# A nanobody against the helical face of dihydroneopterin aldolase

A phenylalanine sits amid the helical face of 7,8-dihydroneopterin aldolase from Ectothiorhodospiraceae, with alanines and a leucine nearby and charged side chains around them. This face is the target of a 125-residue nanobody. All structures and effects on binding here come from a prediction model, so they are plausible estimates rather than measurements.

Target sequence: MDTVFLREIRLETTIGVTAWERQVRQTLLLDLDLGTDTRPAAESDDIQAAVDYAAVARFVQALAAEGECQLLETLAEHIADELRTQFGLPWVRLRLSKSGILPQCRTVGICIERGEQP

Starting nanobody: EVQLVESGGGLVQPGGSLRLSCAASGVIPNADLVGWFRQAPGKGREFVATHRNIGKYPRTNYADSVKGRFTISRDNAGNSVYLQMNSLRAEDTAVYYCLFLVIDESRGFEPLAYWGQGTQVTVSS

Co-folded model of the target and the binder:
């Protein structure tokens, strides 16, 4: 299945469970794979037939800024659900990670896949 | 320079109502998200209500703790946002801040957040 992808989108949110983490906005990294058929856009050379990755990037930034979730898992589910409904995407895969949380590892994160690959 | 000024805070009894207003001074581009956040003493700033005017369908979201009691709205010109707070409780006591967020595509989609100075809401007998 064809995909459009975005890598290392920096998101600012107040995710965490301690009072410390909730007082400090944290930067997360988001990687997206968006399932779509790229052939119509390639055949027509029409930008309106392609996935608007600029609109997607703008959307996830706004969604993360709401800061309503305490867990990476919850935020990841919310992002996946909103992308599929708002952009009509049949399938999304995303990785959401943060760094500097544990002295023993550079990054921690979650990777989820939602919807049906056409 | 753009500044956001909140007003409408104050002291109110439990079960009462307040309406907060937030007005922008200056020109703010069409905001992708407007909203209200609050901070109680010794706690982090928390989400209260937002209106996303981005994507195919605009979304209004509320924190579970205020759902059904608070209503966010925006004027037609988009320079003011409001929060109607009904059935107020002691736990709603906080400084309330408004947010206008613009994501500038020409600058690599970096979010530009404008925050107000805050207005105190105190719910006490």

Numbering is sequential along each chain, with no antibody scheme. Every mutation is in the binder, and each mutant is compared with its parent, the best design up to that point.

## CDR2 and CDR1 at the helical face

The first mutation is arginine 52 to isoleucine, in CDR2. The arginine lies against the target's Ala62, Leu63 and Glu66 and forms salt bridges with Glu66 and Glu82. With isoleucine, the binder's predicted hold tightens, and this mutant becomes the parent. Ile52 gives up the salt bridges, keeps Ala62 and Leu63, and reaches the target's Phe59. A compact hydrocarbon probably suits this nonpolar patch better than a long, charged side chain.

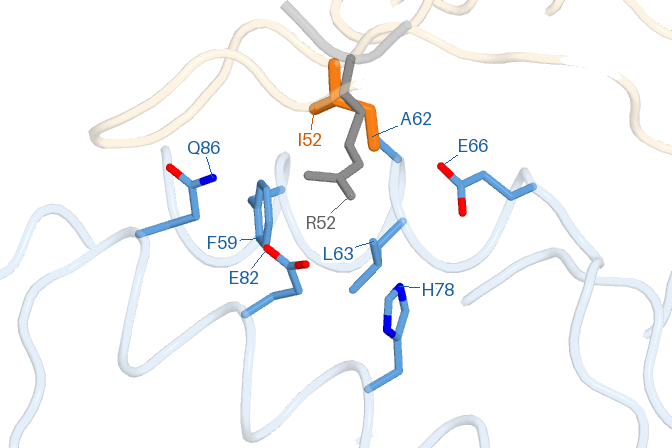
Arginine 52 to isoleucine near the target's Phe59, Ala62, Leu63, Glu66 and Glu82, with the old side chain gray, the new one orange and target residues blue. Dashes in these pictures mark polar contacts in a single prediction; the description keeps to bonds found in a majority of the models.

Next is proline 58 to valine, at a CDR2 position with no lasting target contact. The model says this strengthens the interface, and it is carried forward. The Val58 backbone hydrogen-bonds to the target's Gln86, which the binder's Lys56 releases, while the binder's Tyr57 gains the target's Ala55, Phe59 and Phe87. Removing proline's constraint seems to let the loop seat its tyrosine.

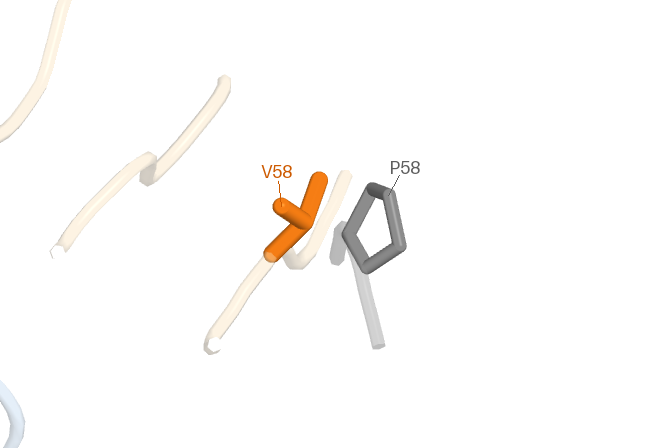
Proline 58 to valine, with no target residue near enough to draw.

In CDR1, leucine 33 to alanine shortens a side chain resting on the target's Ala62. Computed binding is level with the parent, which stays. The alanine only grazes Ala62, so the leucine's contact appears to be worth little.

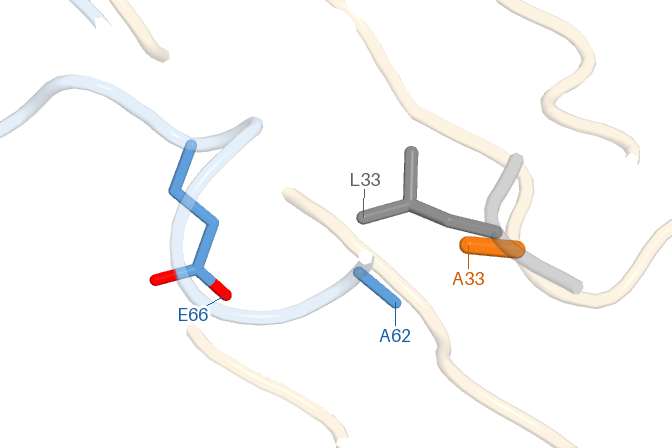
Leucine 33 to alanine beside the target's Ala62 and Glu66.

## Around the target's Phe59 and Glu82

Arginine 59 to glycine removes a CDR2 side chain that lies along the target's Phe59, Leu63 and Glu82 and pairs with the charges of Glu66 and Glu82. The predicted hold loosens sharply. Glycine keeps none of these contacts; the binder's Tyr57 also leaves the target's Ala55, and the bond from Val58 to the target's Gln86 disappears. Lost packing and a floppier loop could both contribute, so charge need not be the explanation.

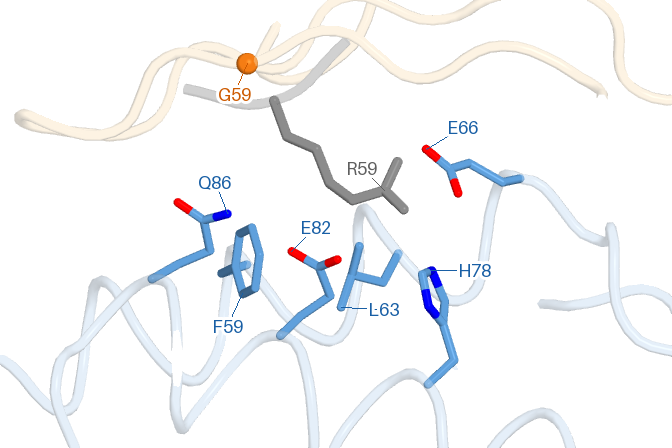
Arginine 59 to glycine opposite the target's Phe59, Leu63, Glu66, His78 and Glu82.

Another mutant combines arginine 59 to glycine with leucine 101 to phenylalanine, at a CDR3 position touching the target's Ala62. The model says the pair greatly weakens the interface, and it is dropped. Phe101 spreads over the target's Gln61, Ala62 and Ala65, but this apparently cannot offset the glycine, which is costly even alone.

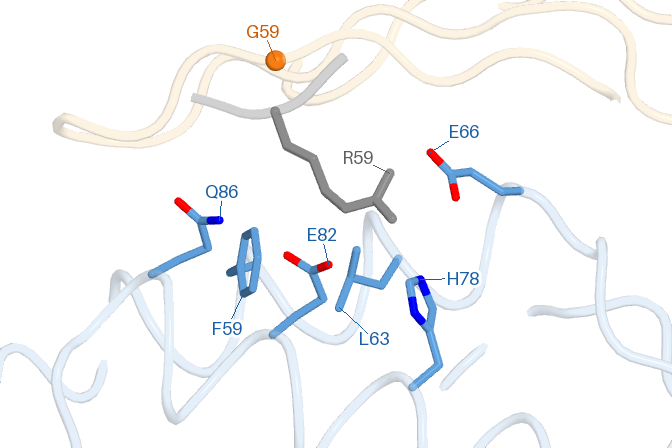
The pair's arginine 59 to glycine mutation, with the target's Phe59, Leu63, Glu66 and Glu82.

Isoleucine 52 to tyrosine comes with tyrosine 57 to methionine. In the parent, Ile52 touches the target's Phe59 and Ala62, and Tyr57 its Ala55, Phe59, Gln86 and Phe87. Against that parent, the computed outcome is negative for binding. Tyr52 adds the target's Leu63 and a hydrogen bond to Glu66, while Met57 lets go of Ala55. The binder's Arg59 loses both Leu63 and its salt bridge to Glu66. The new ring may crowd the arginine, or methionine may cover the surface less well; the pair does not separate these.

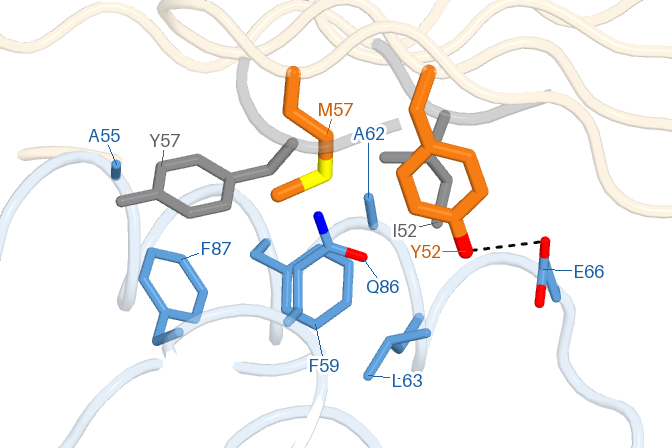
Isoleucine 52 to tyrosine and tyrosine 57 to methionine, near the target's Ala55, Phe59, Glu66, Gln86 and Phe87.

## The loops around the target's Arg58 and Ala62

Leucine 33 to alanine returns, beside the target's Ala62, together with isoleucine 103 to valine, at a CDR3 position touching the target's Arg58 and Gln61. The predicted hold tightens, and both mutations enter the parent. Ala33 again just brushes Ala62, Val103 keeps only Arg58, and the binder's Asp32 now rests against that arginine as well as pairing with its charge. Since the alanine alone is neutral, the gain probably comes from the valine or the combination, perhaps by letting the loops settle closer.

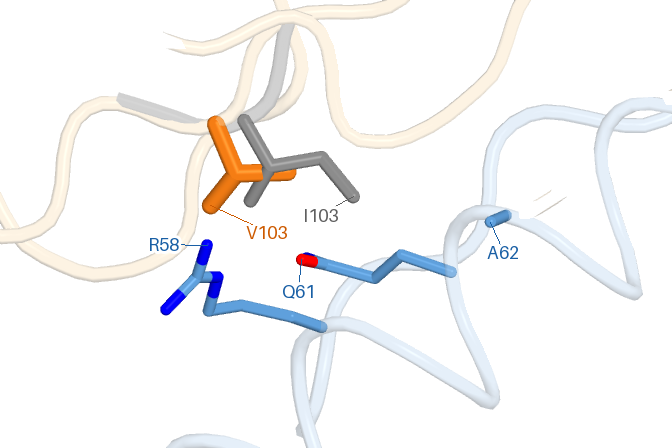
Isoleucine 103 to valine beside the target's Arg58, Gln61 and Ala62.

Isoleucine 52 to tryptophan changes the side chain over the target's Phe59 and Ala62. The model says this weakens the interface severely, so isoleucine stays. Trp52 adds the target's Leu63 and hydrogen-bonds to Glu66, but the binder's Arg59 loses Leu63, just as in the tyrosine mutant. A large ring here likely competes with that neighbour for space, despite making more contacts itself.

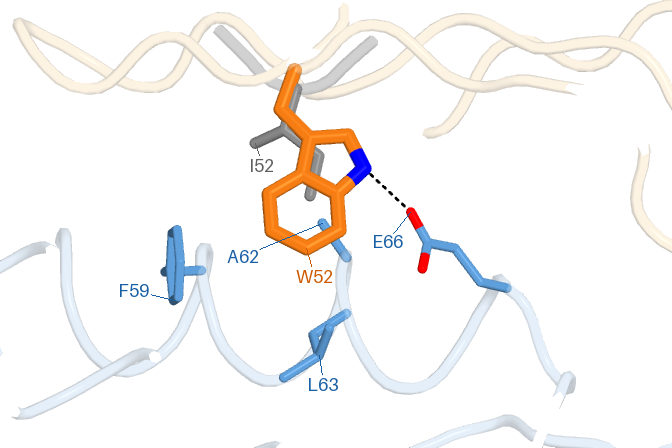
Isoleucine 52 to tryptophan against the target's Phe59, Ala62, Leu63 and Glu66.

Valine 102 to arginine and alanine 113 to serine alter CDR3 positions that stay clear of the target. Computed binding is flat, and neither is kept. The new side chains find no partner either, presumably why they matter so little.

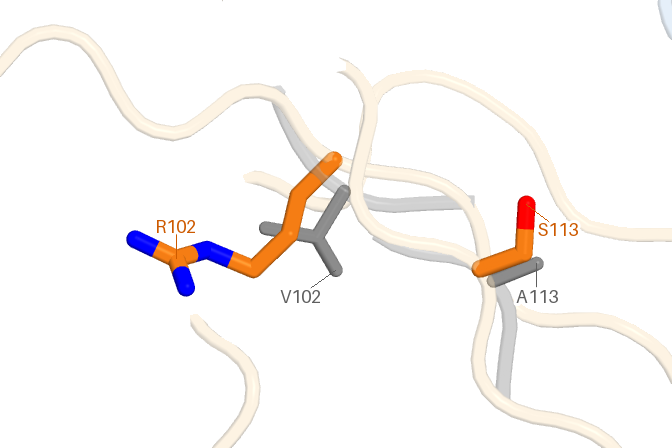
Valine 102 to arginine and alanine 113 to serine, with no target residue in drawing range.

In CDR2, isoleucine 54 to valine is paired with glycine 55 to alanine. The isoleucine touches the target's Ala55, Arg58 and Phe59; the glycine has no regular partner. The predicted hold is essentially unchanged, and the parent stands. Val54 preserves the same contacts, and the new alanine only skims the target's Ala55. A slightly smaller branched hydrocarbon seems sufficient.

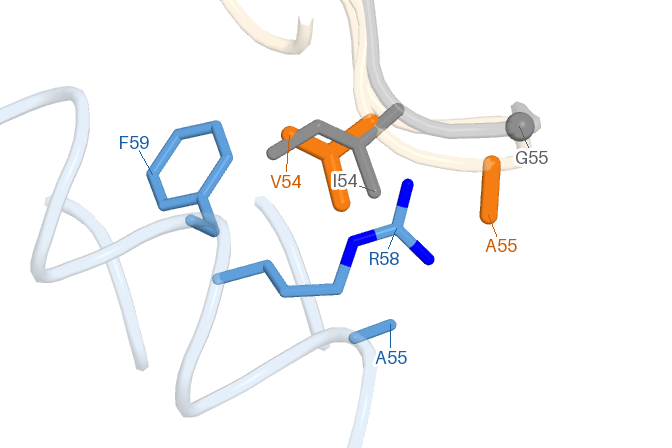
Isoleucine 54 to valine and glycine 55 to alanine, facing the target's Ala55, Arg58 and Phe59.

Arginine 59 to leucine is combined with phenylalanine 109 to tryptophan. Besides its packing and salt bridges, the arginine in this parent hydrogen-bonds to the target's His78. Phe109, in CDR3, lies against the target's Ala54 and Arg58, its backbone bonded to Gln61. The model says the interface stays about as strong, and the pair is not adopted. Leu59 retains the target's Phe59 and Glu82 without salt bridges, while Trp109 retains only Arg58. Set beside glycine, this suggests that bulk at binder position 59 matters more than charge, although the tryptophan could be masking a cost.

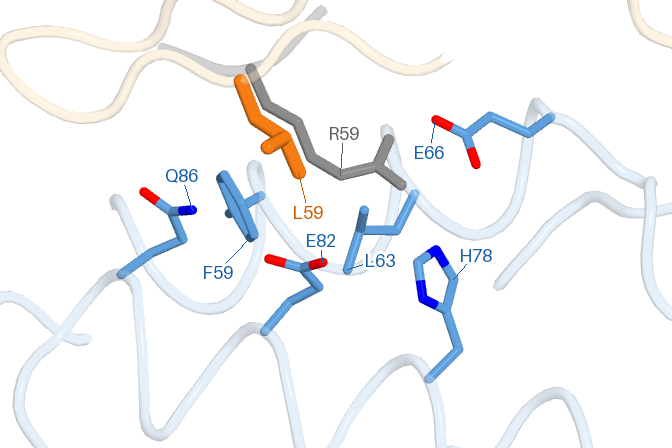
Arginine 59 to leucine near the target's Phe59, Leu63, Glu66, His78 and Glu82.

## From the target's Arg10 to the helices

Glutamate 110 to leucine replaces a CDR3 residue that forms a salt bridge with Arg10, on a target strand. Computed binding matches the parent, which is retained. Leucine hardly reaches Arg10. The bridge may contribute little because water competes for such charges.

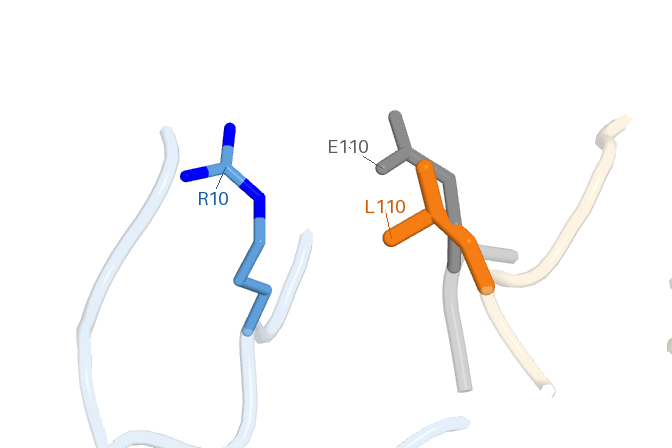
Glutamate 110 to leucine beside the target's Arg10.

Tyrosine 57 to proline removes the CDR2 ring lying against the target's Ala55, Phe59, Gln86 and Phe87. The predicted hold loosens, and tyrosine stays. Proline makes only a backbone hydrogen bond to Gln86, and the binder's Asp32 loses its packing against the target's Arg58. Together with the methionine mutant, this suggests that a broad ring covers the patch best, though proline may also distort the loop.

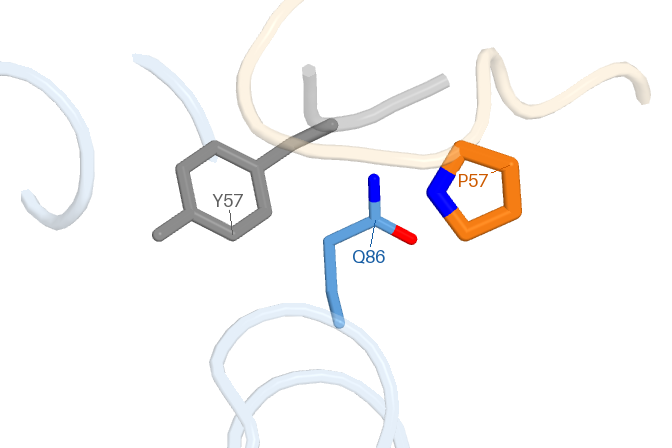
Tyrosine 57 to proline near the target's Gln86, with the old binder laid onto the new pose.

Isoleucine 54 to glutamate puts a charge where the binder meets the target's Ala55, Arg58 and Phe59. The model says the interface is far weaker, and the mutant is discarded. It cannot be placed reliably on the target, so its contacts are unknown. Burying a carboxylate against nonpolar groups is plausibly too costly, even with Arg58 nearby.

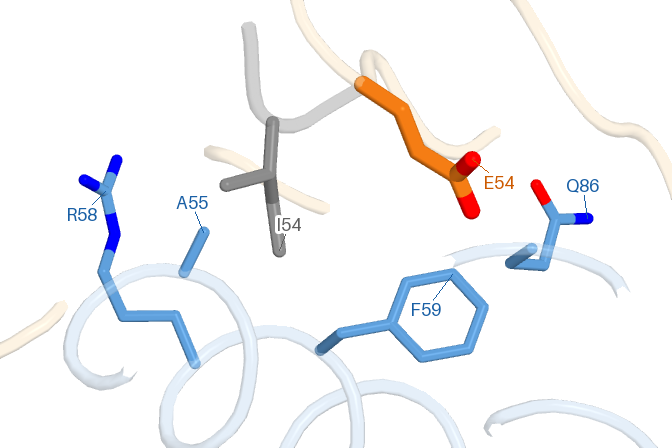
Isoleucine 54 to glutamate, laid onto the earlier design's pose, with the target's Ala55, Arg58, Phe59 and Gln86.

Phenylalanine 109 to tyrosine adds a hydroxyl to the residue that touches the target's Ala54 and Arg58 and bonds to Gln61. The computed outcome is flat for binding, leaving the parent in place. Tyr109 keeps only a faint touch on Gln61, and the contacts do not explain why that costs so little.

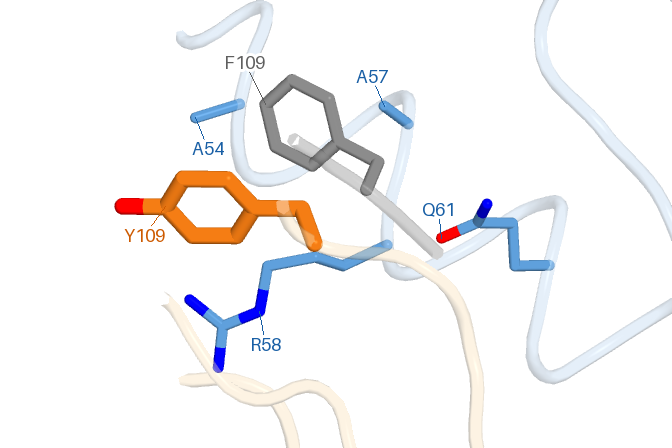
Phenylalanine 109 to tyrosine near the target's Ala54, Ala57, Arg58 and Gln61.

## What this surface asks of a binder

The best design carries leucine 33 to alanine, arginine 52 to isoleucine, proline 58 to valine and isoleucine 103 to valine. Its predicted binding is far better than the starting nanobody's, and its interface is confidently modelled.

Final nanobody: EVQLVESGGGLVQPGGSLRLSCAASGVIPNADAVGWFRQAPGKGREFVATHINIGKYVRTNYADSVKGRFTISRDNAGNSVYLQMNSLRAEDTAVYYCLFLVVDESRGFEPLAYWGQGTQVTVSS

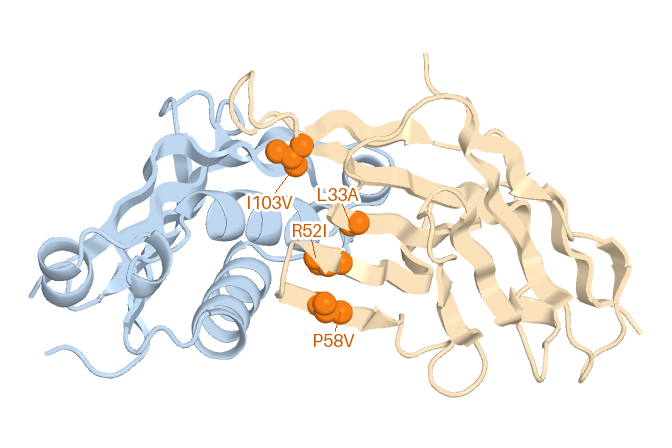
The final complex, with the target pale blue, the binder pale orange and side chains that differ from the start as orange spheres.

The predictions favor a CDR2 that surrounds the target's Phe59 with well-fitted side chains. In the binder, that means isoleucine at 52, isoleucine or valine at 54, tyrosine at 57, valine in place of proline at 58, and a substantial side chain at 59, where arginine serves and leucine appears tolerated.

Around this core, the binder's Asp32 and Glu105 pair with the target's Arg58, while framework residues Thr50 and Asn61 hydrogen-bond to its Glu66; these contacts are modelled but untested by mutation. The smaller Ala33 and Val103 are favored together, and binder positions 102, 109, 110 and 113 tolerate the changes tried.

The predictions argue against large rings at binder position 52, a negative charge at 54, proline at 57 and glycine at 59. On this face they reward a close nonpolar fit more than additional salt bridges or hydrogen bonds.